Interviewer: How does a binder grip a surface where nonpolar strand residues lie among arginines, a glutamate and a histidine? That is the problem posed by this site on an ANTAR domain-containing protein.

The target sequence is: MVAVTLTCSDPAPSQLTAEAVTDLIWVHSRHEDRVEHIRTRVDLNCYRIAAAIIADTPDAATMNLRHVCERALQQAPALRGWCLALT

The starting minibinder, 66 residues long, is: SASGTLEERFRNFAKEAAKVFDKLDAGELSEKEAKEAVKAAAKKHGFSESDGEAYTNPYIAFLRSQ

Designer: It has to cover greasy patches while accommodating nearby charges, mainly using helices 1 and 3. All structures and binding changes here are computed, with none measured in the lab.

Interviewer: Is binding preserved with the binder mutation F62→Y?

Designer: No, predicted binding is reduced. On helix 3, F62 rests against target R41, R48, I49 and A50. Tyrosine adds a hydroxyl that may be costly to bury there, though this candidate has no reliable pose to inspect.

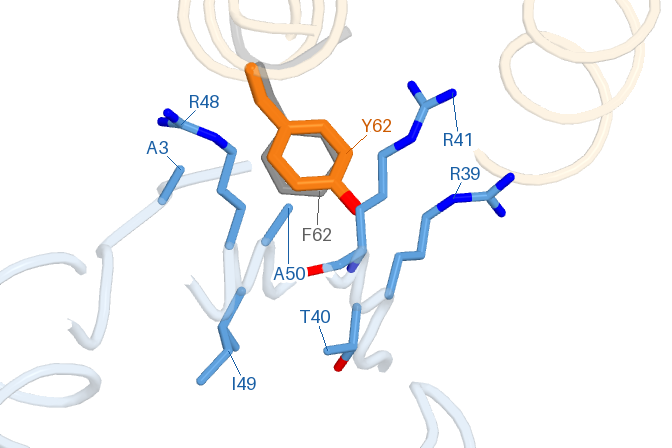
F62→Y, with the old side chain gray, the new one orange, and target residues including R41, R48, I49 and A50 blue. Each close-up shows one of several predicted models, with close polar atoms joined by dashes; the text goes by what most predictions agree on, which may be fewer bonds.

Interviewer: Does R11→Y bring stronger binding than the incumbent, our best design so far?

Designer: No, modelled binding weakens. R11, on helix 1, forms a salt bridge with target E36. Tyrosine's placement is uncertain, so either the missing charge or the added ring could be responsible.

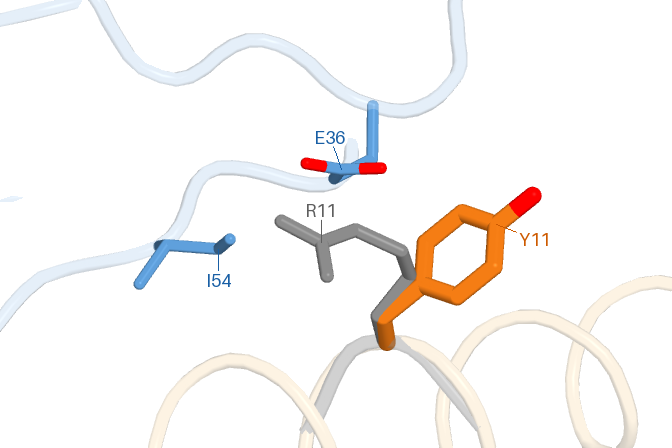
R11→Y, overlaid on the earlier pose, beside target E36 and I54.

Interviewer: How would you rate D22→F?

Designer: Most likely harmful, by prediction. D22 on helix 1 pairs with target R39. The candidate cannot be placed with confidence, but phenylalanine presumably deprives that arginine of a negative partner.

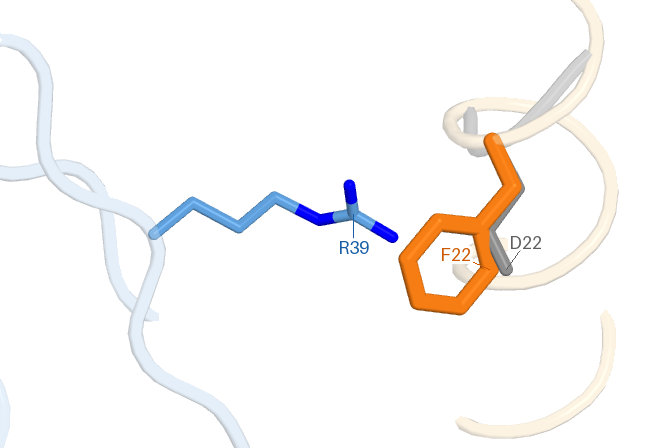
D22→F, overlaid on the earlier pose, beside target R39.

Interviewer: Is A14→M tolerated without loss of affinity?

Designer: No, computed affinity drops. A14 on helix 1 just grazes target H37 and A52. Methionine may be too long for that gap, although no dependable structure confirms it.

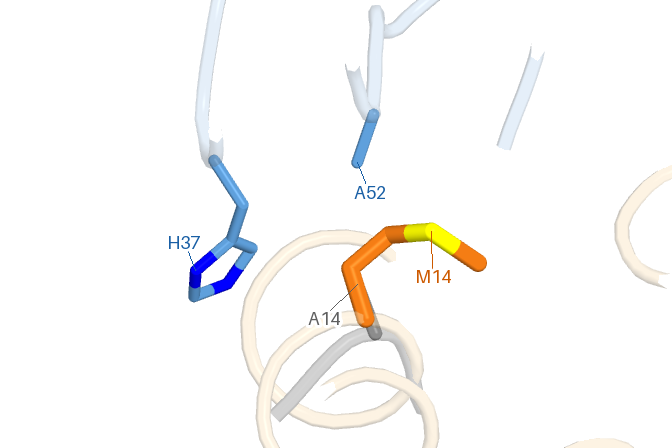
A14→M near target H37 and A52.

Interviewer: Does R11→A weaken or strengthen the association?

Designer: Neither, in the prediction, and the incumbent stays. The pose is uncertain, but alanine cannot keep the salt bridge to target E36. That suggests the bridge is dispensable and tyrosine's trouble comes from its ring.

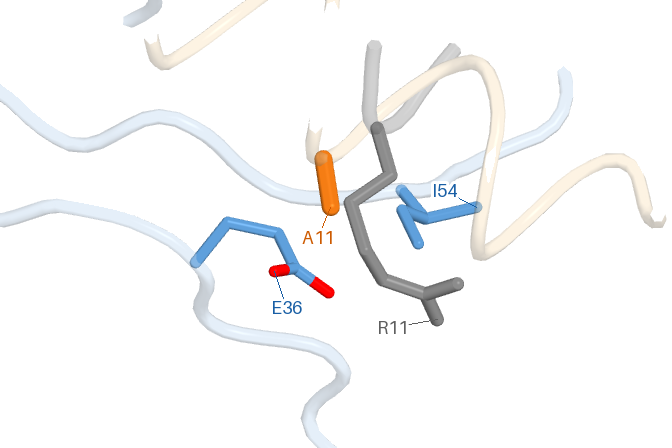
R11→A near target E36 and I54.

Interviewer: Does E7→A + F62→W improve binding?

Designer: No, predicted binding worsens. Alanine removes the helix 1 glutamate that pairs with target R34 and leans on target I54, while tryptophan enlarges the ring facing the strands. With two mutations and no trustworthy pose, neither can be singled out.

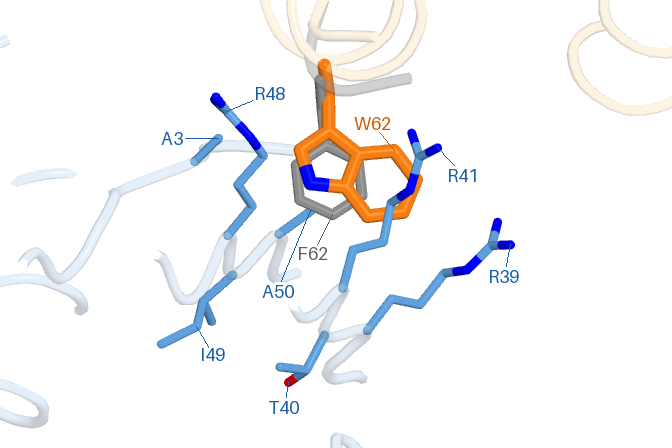
F62→W among target residues including R41, R48, I49 and A50.

Interviewer: Is binding preserved with S65→G?

Designer: Preserved and greatly improved, the prediction says, making this the incumbent. S65, in the binder's closing loop, lies against target R48 and makes a backbone hydrogen bond with it. Glycine only brushes that arginine, but binder D25 gains a salt bridge to target R41, and F62 reaches target T40. Glycine's flexibility may let the surrounding interface settle better.

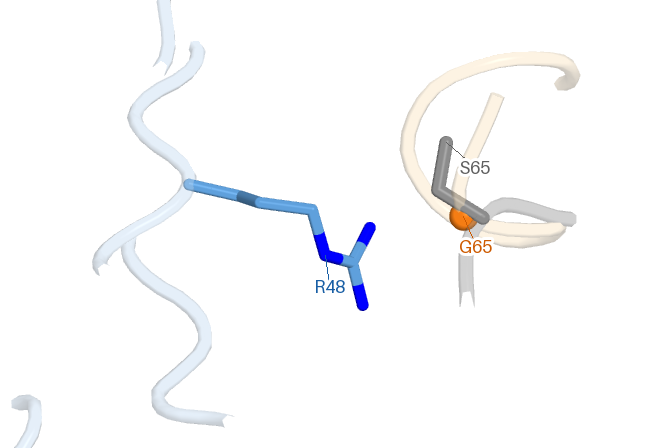
S65→G beside target R48.

Interviewer: Does L63→Q bring stronger binding than this incumbent?

Designer: No, binding is expected to weaken. L63 on helix 3 lightly contacts target R41 and R48, whereas glutamine grazes only the former. Binder Y59 and F62 gain contacts with target R39, but D25 loses its bridge to target R41, which may matter more.

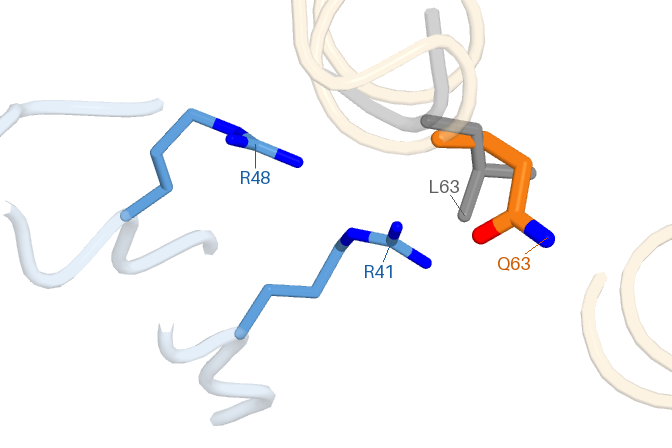
L63→Q near target R41 and R48.

Interviewer: What is your rating of F10→Q + D22→W?

Designer: Most likely very harmful to modelled binding. F10 on helix 1 covers target I53 and I54, which should suit polar glutamine poorly, and tryptophan cannot replace D22's salt bridge to target R39. No reliable pose emerges, and either loss could contribute.

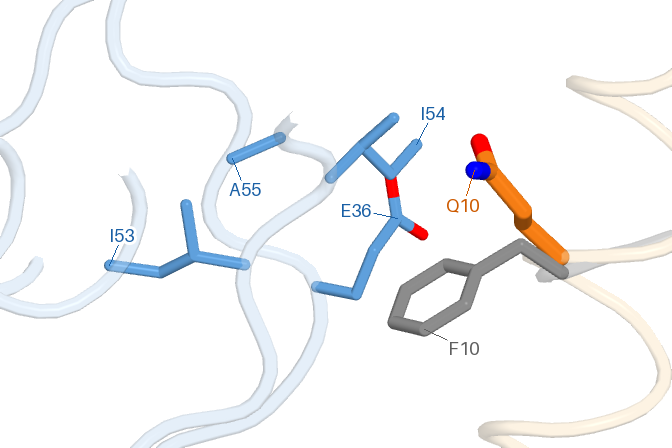
F10→Q, overlaid on the earlier pose, near target E36, I53 and I54.

Interviewer: Is F21→Q + G65→H tolerated?

Designer: No, predicted affinity falls sharply, and the arrangement is uncertain. Helix 1 gives up a ring that contacts target M1, while the loop acquires bulk beside target R48. Their separate costs are unknown.

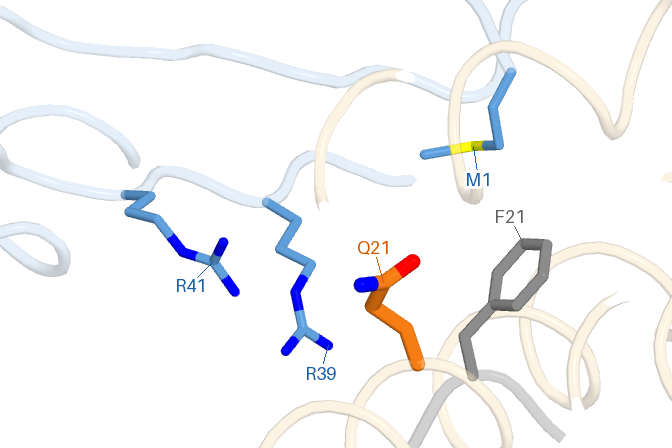
F21→Q near target M1, R39 and R41.

Interviewer: Does D25→W weaken or strengthen the association?

Designer: It greatly weakens the computed association. In the incumbent, D25 on helix 1 bridges target R39 and R41. A large neutral ring probably serves those two positive charges badly, though its position is unresolved.

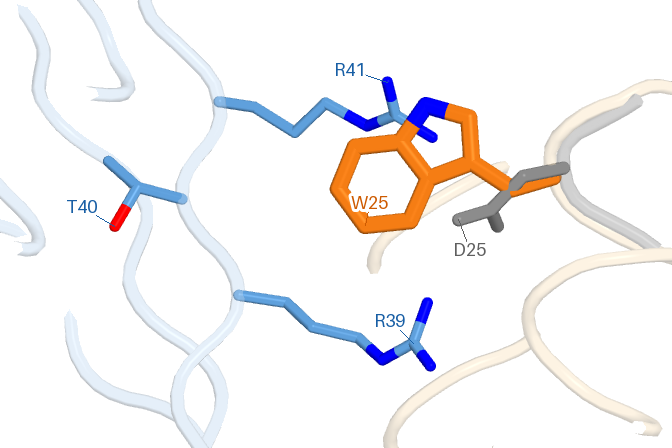
D25→W, overlaid on the earlier pose, beside target R39, T40 and R41.

Interviewer: Does L63→W improve binding?

Designer: No, it makes predicted binding far worse. Where leucine only skims target R41, tryptophan presses against it and adds a backbone hydrogen bond. Other contacts appear too, but binder D25 loses target R41, F62 loses target T40, and A18 loses its backbone bond to target R39. Both replacements of L63 break the same salt bridge, a plausible shared cause.

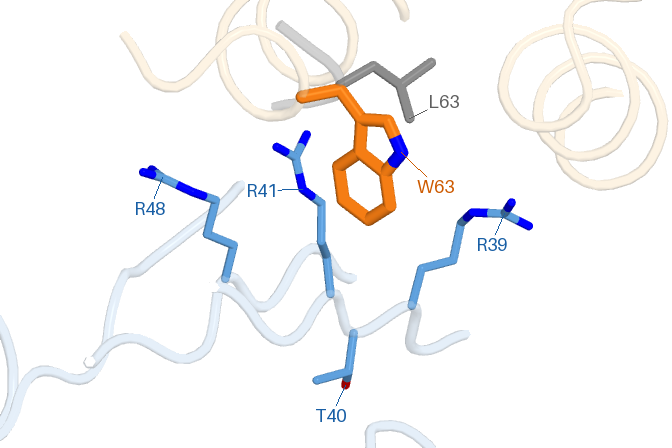
L63→W near target R39, T40, R41 and R48.

Interviewer: Is binding preserved with A18→F?

Designer: Preserved and improved in the model, so this candidate becomes the incumbent. A18 on helix 1 offers a backbone hydrogen bond to target R39, whereas phenylalanine spreads across target M1, H37, R39 and A52. That coverage apparently outweighs several losses: F21's contact and Y55's backbone bond with target M1, and D25's bridge to target R39.

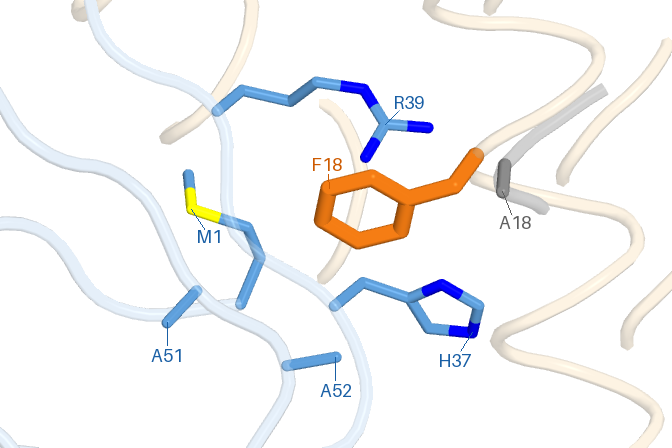
A18→F among target M1, H37, R39 and A52.

Interviewer: Does A14→V + K15→N bring stronger binding?

Designer: Yes, stronger binding is predicted, and both mutations carry forward. On helix 1, valine stays in light contact with target H37 and A52, while asparagine turns lysine's glancing contact with that histidine into a hydrogen bond. Binder Y59 also settles against target R39. The new bond may help, but neither mutation is isolated.

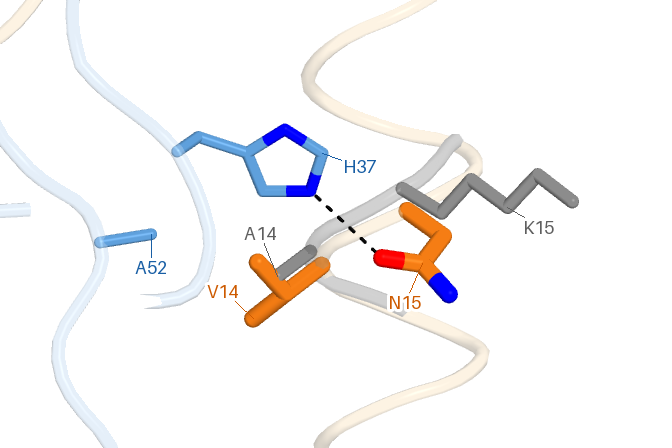
A14→V + K15→N beside target H37 and A52.

Interviewer: How do you rate Y55→F + P58→A?

Designer: Most likely neutral for computed binding, so the incumbent stands. On helix 3, F55 keeps tyrosine's contact with target M1 and adds target A52, and A58 sits more firmly against that methionine than proline does. Binder F10 gains packing, but N15's hydrogen bond and F18's contact with target A52 disappear, perhaps cancelling the gains.

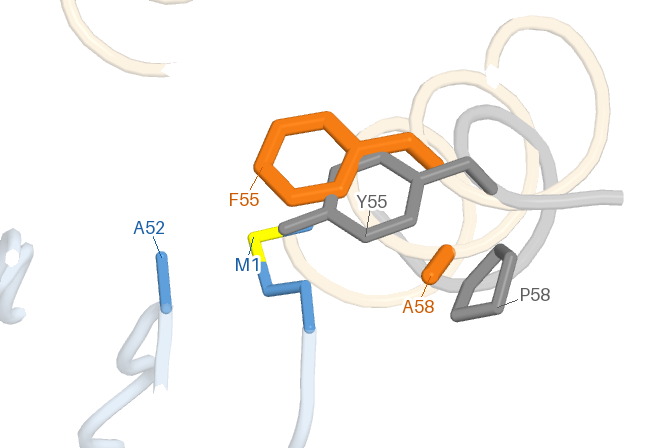
Y55→F + P58→A near target M1 and A52.

Interviewer: Is Y55→F tolerated alone?

Designer: No, much of the predicted affinity is lost. The ring rests on target M1 with or without its hydroxyl, so the contacts do not explain the drop.

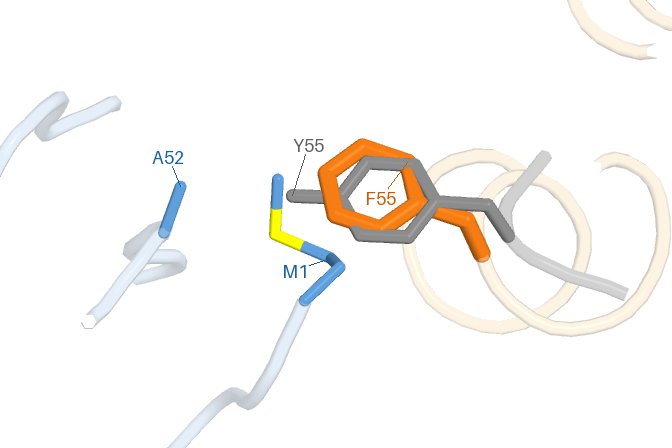
Y55→F near target M1 and A52.

Interviewer: Does P58→A alone weaken or strengthen the association?

Designer: It weakens it in the model. Both residues hardly reach target M1, but binder F18 loses its packing against target M1 and A52, and E7 approaches the like-charged target E36. These shifts may outweigh added packing by F10 and V14. Each single mutation hurts while the pair is neutral, so their effects appear interdependent.

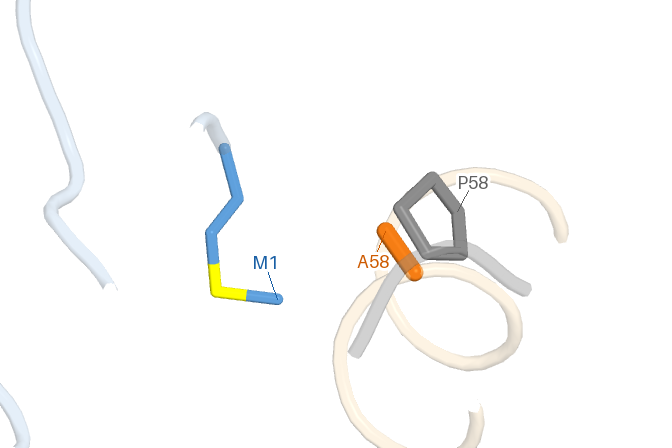
P58→A beside target M1.

Interviewer: Does E7→W + G65→Q improve binding?

Designer: No, expected binding is far worse, with no dependable pose. Tryptophan forfeits E7's salt bridge to target R34, and glutamine may restrict the loop beside target R48. Either could be responsible.

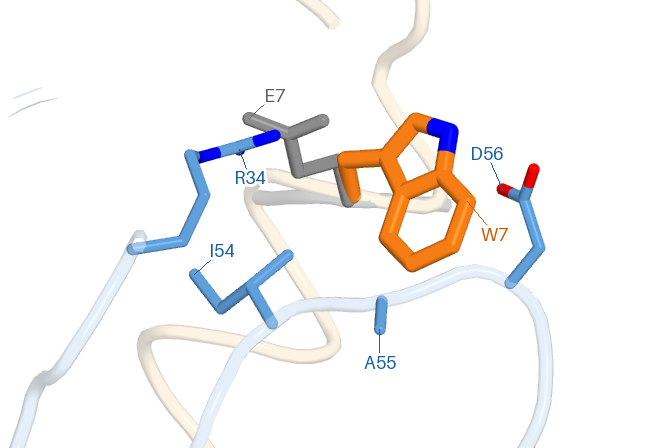
E7→W near target R34, I54, A55 and D56.

Interviewer: Which candidate ranks best overall?

Designer: The one carrying A14→V + K15→N + A18→F + S65→G. Its interface is confidently modelled, and its predicted binding is far better than the start's.

Its sequence is: SASGTLEERFRNFVNEAFKVFDKLDAGELSEKEAKEAVKAAAKKHGFSESDGEAYTNPYIAFLRGQ

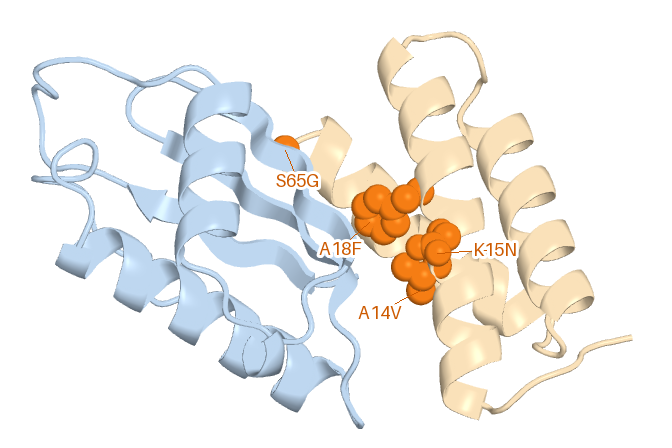
The final complex, with the target pale blue, the binder pale orange, and side chains differing from the start as orange spheres.

Interviewer: So what does this target want from a binder?

Designer: The predictions favor aromatic rings over the strands, with acids meeting the arginines. Binder F18 covers target M1, H37, R39 and A52, while F62 spans target R39 to R41 and R48 to A50. Y55 and Y59 rest on target M1, and F10 on target I54. Binder E7, D22 and D25 pair with target R34, R39 and R41, respectively.

In the binder, they also favor glycine at 65, leucine at 63, and valine at 14 together with asparagine at 15. They disfavor aromatics replacing the acids at 22 or 25, tyrosine at 11 or 62, methionine at 14, and either Y55→F or P58→A alone. A ring is expected to help at 18 and hurt at 63, so added bulk should be judged by what it does to the whole interface.